Sequence changes in a minibinder against ThiS

The target is the thiamine biosynthesis protein ThiS from Chloroflexota.

Target sequence: MQIQVVLHAVLREKLPPQARGRAVLTLPEGAALRDVLAQLNLDRHVTCAVNGRVQRDLSTPLRDGDEVHCFRAAGGGCLSL

Starting binder sequence: NNPSEEEREYIRMLAEDARKILQILKNASLEDIEGQYEYVESEIRKYRDNPGRRRVLEYMKRKLKKLIEEKKRQQ

The two are predicted to dock like this:
């Protein structure tokens, strides 16, 4: 399945500048939010939103075409690791 | 000296990102909004010698404070 990822602010540095903070990830069926963080080498000091809703549970299942936004946060926004 | 065109474009991009983050946080929990406020405060202290980037962070801080106050009034 394909996931649209938007990295904000300093997290954009995980991608080439021409990507402008956007990437499309190909993940296995049954992938969860944690798999996005792992593939992008993001740590637990990140807040993620799936389709505009903040999700704190890294076990949140993803579907083909989901849009995931990631941005830095204090205190470890995603705690299920 | 004036910031480079690359630095000006980066600052515009940060402002766009700030607005998108604020839109996401509009319906988030108080804990999530307060976490972002704390992060932004630490970033402002970090970038005191970069007024362009600090200005974006100050904008975010003001908007986050308004969101926090609104969420507290709804309790």
């Amino acid at each position: 399945m394909q996931i649209q990822v938007v990295l904000h602010a300093v997290l954009r540095e995980k991608l080439p500048p021409q990507a402008r903070g956007r990437a499309v990830l190909t993940l296995p069926e049954g992938a969860a939010l944690r798999d996005v963080l792992a593939q992008l080498n993001l740590d637990r000091h990140v807040t993620c939103a799936v389709n505009g809703r903040v999700q704190r549970d890294l076990s949140t299942p993803l579907r083909d075409g989901d849009e995931v936004h990631c941005f830095r946060a204090a205190g470890g926004g995603c705690l299920s690791l | 000296n004036n910031p480079s065109e690359e630095e000006r474009e980066y600052i515009r991009m940060l402002a766009e990102d700030a607005r998108k983050i604020l839109q996401i946080l509009k319906n988030a929990s108080l804990e999530d909004i307060e976490g972002q406020y704390e992060y932004v405060e630490s970033e402002i202290r970090k970038y005191r010698d970069n007024p362009g980037r600090r200005r974006v962070l100050e904008y975010m801080k003001r908007k986050l404070k308004k969101l926090i106050e609104e969420k507290k009034r709804q309790q």

All structures and binding outcomes below are computed predictions, with no experiment behind them.

When Asp17Leu and Glu38His are introduced into the starting binder, the initial template, predicted binding declines sharply. In the first helix, Asp17 forms a salt bridge with target Arg12 and hydrogen bonds with target His8 and the Ala9 backbone, whereas leucine only rests against His8. Position 38 grazes target Ala74 in either form, so the lost polar contacts are the likelier cause.

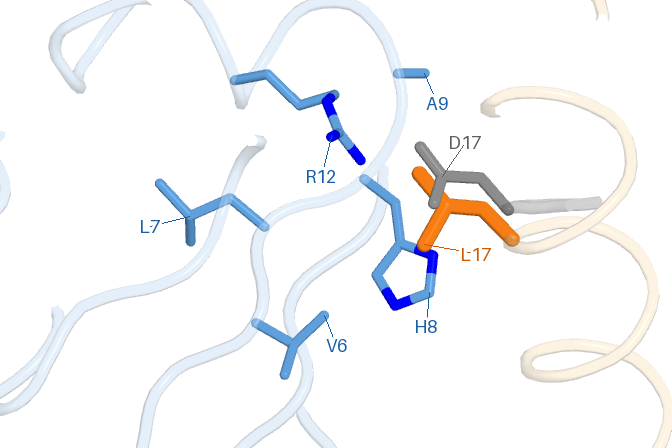
Asp17Leu is shown near target His8, Ala9 and Arg12, with the old side chain gray, the new one orange and target residues blue. Dashes in these pictures mark polar contacts in a single prediction; the description keeps to bonds found in a majority of the models.

The Ile21Phe and Gly35Trp design is predicted to bind far less tightly than the template. Ile21 fits against target His8 and Phe71, and Gly35, in the second helix, shares a backbone hydrogen bond with target Ala74. The variant cannot be placed reliably, perhaps because one or both rings crowd the interface.

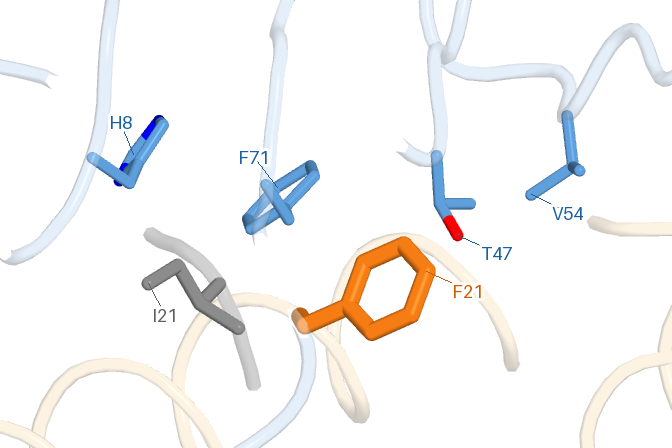
Ile21Phe is shown with target His8, Thr47, Val54 and Phe71.

For Ile24Leu with Asn27Pro, the computed verdict is an improved binder. Leu24 keeps contact with target Ala49 and His69 while trading Phe71 for Gly52, and binder Ala28 now meets target Val54. Loop position 27 has no lasting target contact in either form, although proline may stiffen the loop. Their contributions cannot be separated, and both changes enter the template.

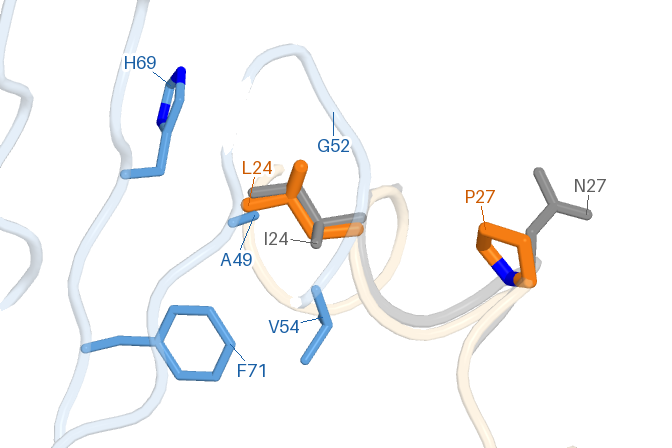
Ile24Leu and Asn27Pro are shown with target Ala49, Gly52, Val54, His69 and Phe71.

Introducing Met13Tyr and Gln36Val is expected to lower binding. Tyr13 lies against target Arg12 as methionine does. Val36 still touches target Phe71 but cannot make glutamine's hydrogen bond to the target Arg72 backbone, which plausibly explains the decline.

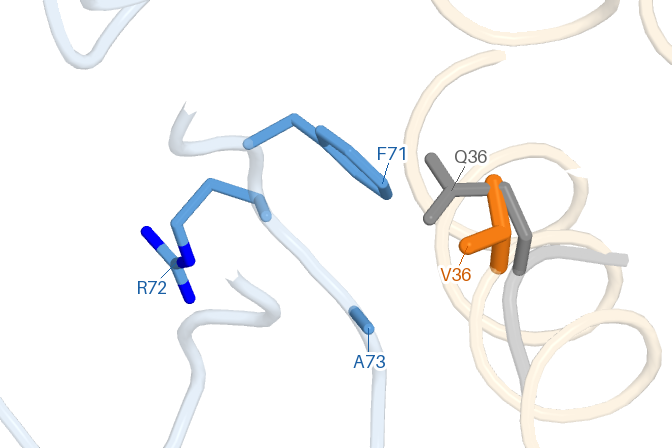
Gln36Val is shown beside target Phe71, Arg72 and Ala73.

With Tyr39Asp alone, predicted binding is far down. Tyr39 lies across target Arg72, Ala73 and Ala74, and the variant has no dependable bound arrangement. A short carboxylate probably cannot replace the ring's broad packing surface, even with an arginine nearby.

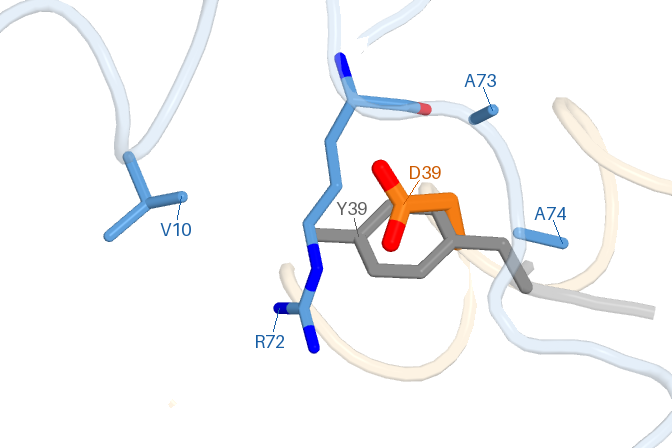
Tyr39Asp is shown with target Val10, Arg72, Ala73 and Ala74.

Once Lys20Ile and Glu31Lys are made, binding is expected to stay level with the template. Ile20 keeps contact with target His8 and removes a positive charge near target Arg22, while Lys31 turns a salt bridge with target Arg56 into a pairing of like charges. The effects may cancel or may both be small, and neither change is kept.

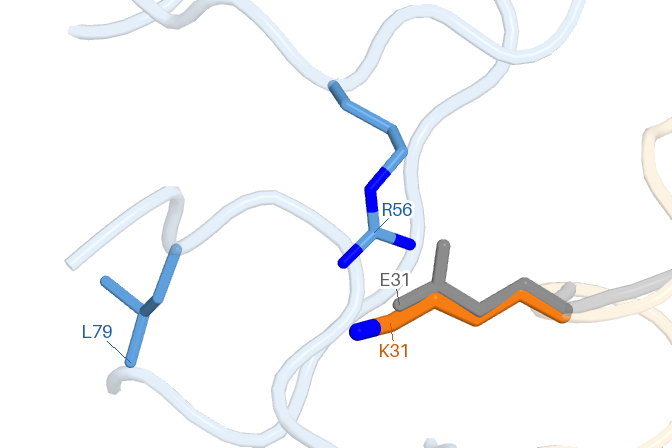
Glu31Lys is shown with target Arg56 and Leu79.

When Glu9Arg is introduced, modelled binding holds steady. The salt bridge from Glu9 to target Arg20 disappears and arginine finds no regular partner, which suggests that this bridge adds little. Elsewhere, binder Met13 gains contact with target Ala9, and binder Lys20 is no longer near target Arg22. The template is unchanged.

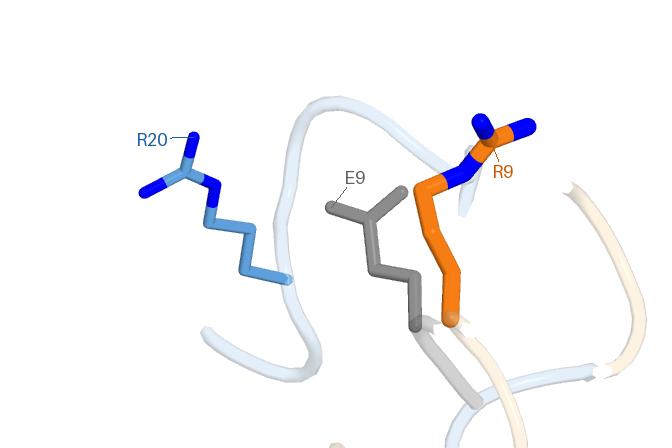
Glu9Arg is shown with target Arg20.

The Leu24Ile and Gly35Asn design is predicted to bind about as tightly as the template. Ile24 regains target Phe71 at the expense of Gly52, and binder Ala28 leaves target Val54. Asn35 retains the backbone hydrogen bond with target Ala74 and adds packing there, while binder Lys20 reaches target His69. Gains and losses may balance, and the pair is not adopted.

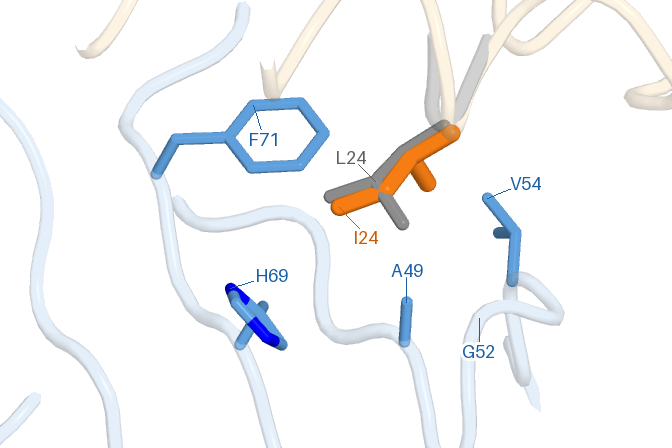
Leu24Ile is shown among target Ala49, Gly52, Val54, His69 and Phe71.

For Met13Trp with Asp32Tyr, the computed verdict is a severely impaired binder. Met13 rests on target Arg12 and Asp32 forms a salt bridge with target Arg56, but the variant yields no trustworthy complex. Excess bulk at either site is a possible cause.

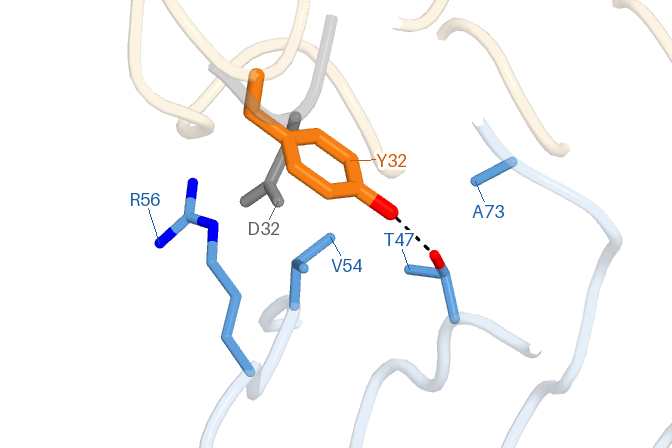
Asp32Tyr is shown with target Thr47, Val54, Arg56 and Ala73.

Introducing Glu31Arg and Gln36Arg is expected to leave binding intact. Arg36 preserves both the packing on target Phe71 and the hydrogen bond to the Arg72 backbone, consistent with this site suiting a long hydrogen bond donor. Arg31 gives up the salt bridge with target Arg56, so charge reversal there again appears tolerable. Binder Tyr39 loses touch with target Ala74. Neither change is retained.

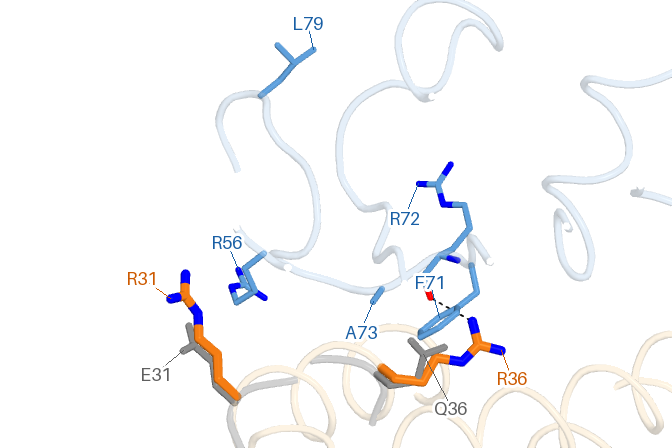
Gln36Arg and Glu31Arg are shown with target Arg56, Phe71 and Arg72.

With Leu57Ala, predicted binding is up, and the change joins the template. Neither residue at this third-helix position has a persistent target contact, so direct interactions do not explain the gain. Binder Tyr10 acquires a hydrogen bond to target Glu13 and binder Met13 meets target Ala9, although binder Lys20 approaches the like charge of target Arg12. The smaller side chain may let the first helix settle differently.

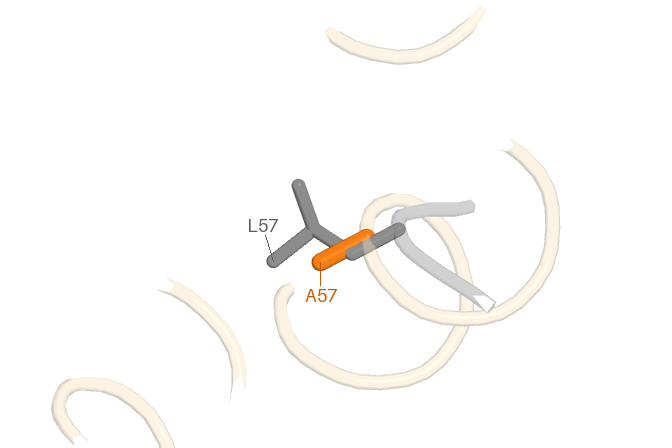
Leu57Ala is shown, with no target residue close enough to draw.

Once Ala28Tyr and Glu31Gln are made, binding is expected to fall far below that of the template. Ala28 sits against target Val54 and Glu31 pairs with target Arg56, while the variant's placement is uncertain. Because earlier designs tolerate losing that salt bridge, crowding by tyrosine in the loop is the more likely explanation.

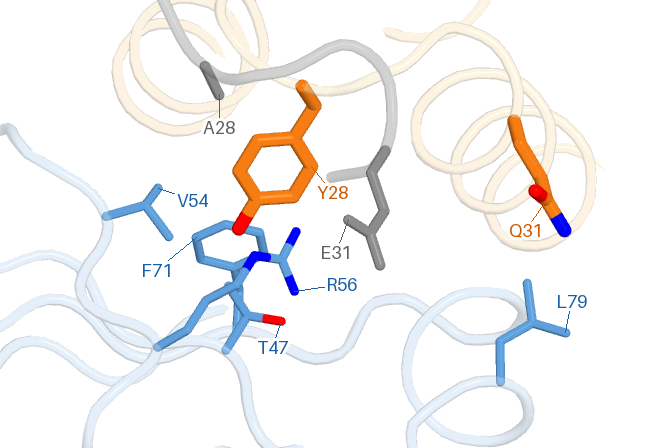
Ala28Tyr and Glu31Gln are shown with target Thr47, Val54, Arg56 and Phe71.

When Asp17Asn alone is introduced, predicted binding declines steeply, and no reliable complex emerges. Asparagine is close to aspartate in size but is neutral and replaces one acceptor oxygen with a donor group. The site therefore seems to need the carboxylate, which both pairs with target Arg12 and accepts a hydrogen bond from the Ala9 backbone.

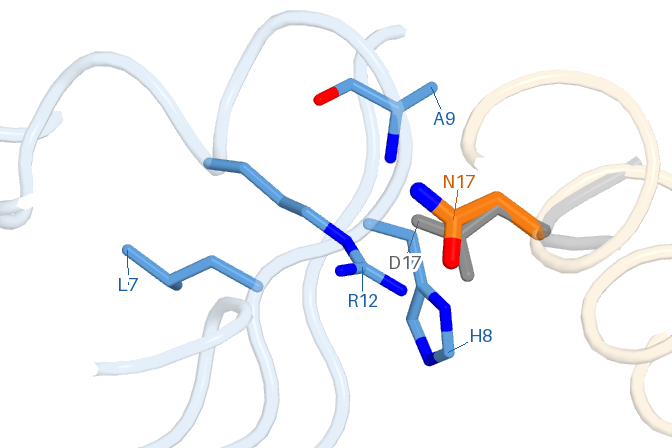
Asp17Asn is laid onto the earlier design's pose beside target Leu7, His8, Ala9 and Arg12.

The Asp32Val and Gly35Asn design is predicted to bind more tightly and becomes the template. Val32 exchanges a salt bridge with target Arg56 for packing against Val54 and Arg56. Where Gly35 now only brushes target Ala74, Asn35 lies against it and hydrogen bonds to the Ala74 and Gly75 backbone. Binder Asp17 loses its hydrogen bond to target His8. Since Asn35 brings no net gain alongside Ile24 earlier, the benefit may depend on Val32 or on the combination.

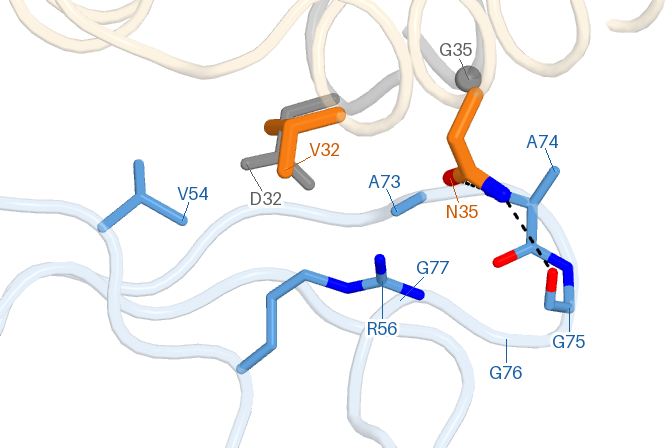
Gly35Asn and Asp32Val are shown with target Val54, Arg56, Ala74 and Gly75.

For Leu24Ile with Val32Pro, the computed verdict is an equivalent binder. Ile24 keeps target His69 and Phe71 but loses Ala49 and Gly52, and Pro32 keeps only target Val54, which binder Ala28 also touches again. Binder Asn35 loses its hydrogen bonds to the target backbone, so these may not be essential. The template stays as it is.

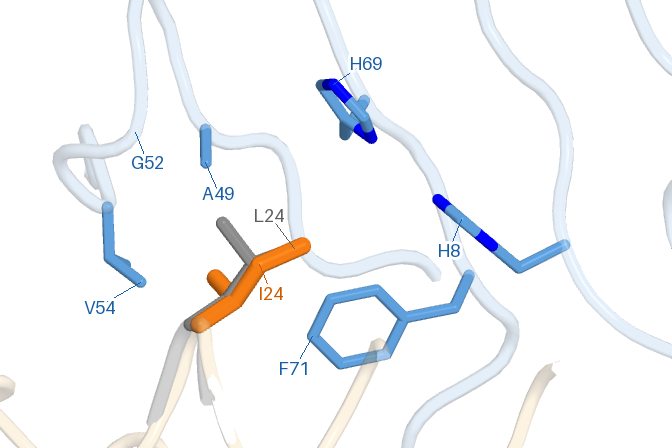
Leu24Ile is shown near target Ala49, Gly52, His69 and Phe71.

Introducing Leu24Ile and Asn35Gly is expected to lower binding. Ile24 again loses target Ala49 and Gly52, Gly35 scarcely reaches target Ala74, and binder Glu38 no longer rests on that alanine. As Ile24 also occurs in designs that hold level, reduced packing around Ala74 is the likelier cause.

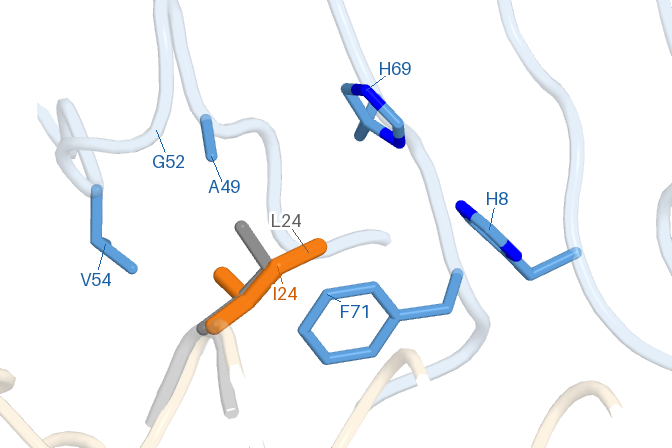
Leu24Ile is shown with target His8, Ala49, Gly52, His69 and Phe71.

The best design carries Ile24Leu, Asn27Pro, Asp32Val, Gly35Asn and Leu57Ala. It is predicted to bind far better than the starting binder, with a confidently modelled interface.

Final binder sequence: NNPSEEEREYIRMLAEDARKILQLLKPASLEVIENQYEYVESEIRKYRDNPGRRRVAEYMKRKLKKLIEEKKRQQ

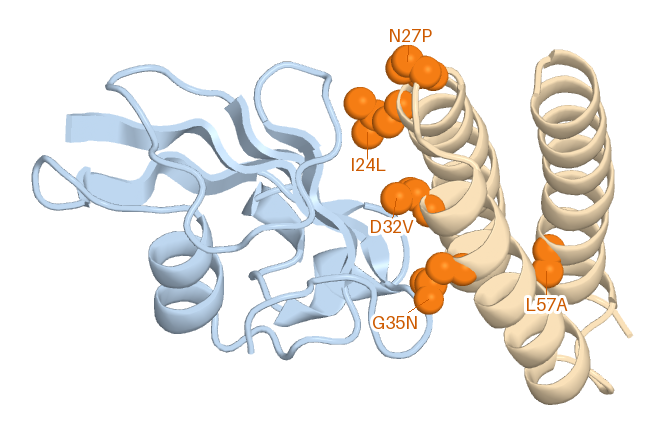
The final complex is shown with the target pale blue, the binder pale orange and side chains that differ from the start as orange spheres.

The predictions favor a binder with aspartate at 17, facing target Ala9 and Arg12, and tyrosine at 39, covering target Arg72 to Ala74. Single changes support both. Between them, aliphatic side chains at binder positions 21, 24 and 25 surround target Phe71, and a long donor such as glutamine or arginine at 36 reaches the target Arg72 backbone. Paired changes suggest leucine at 24 with proline at 27, and a compact nonpolar residue at 32 with asparagine at 35. Alanine is favored over leucine at 57, away from the interface, while the salt bridges from binder positions 9 and 31 appear dispensable.

The predictions disfavor neutralizing binder position 17 or placing aspartate at 39. With less certainty, because those changes come in pairs, they also disfavor valine at 36 and large aromatic residues at 13, 21, 28, 32 and 35.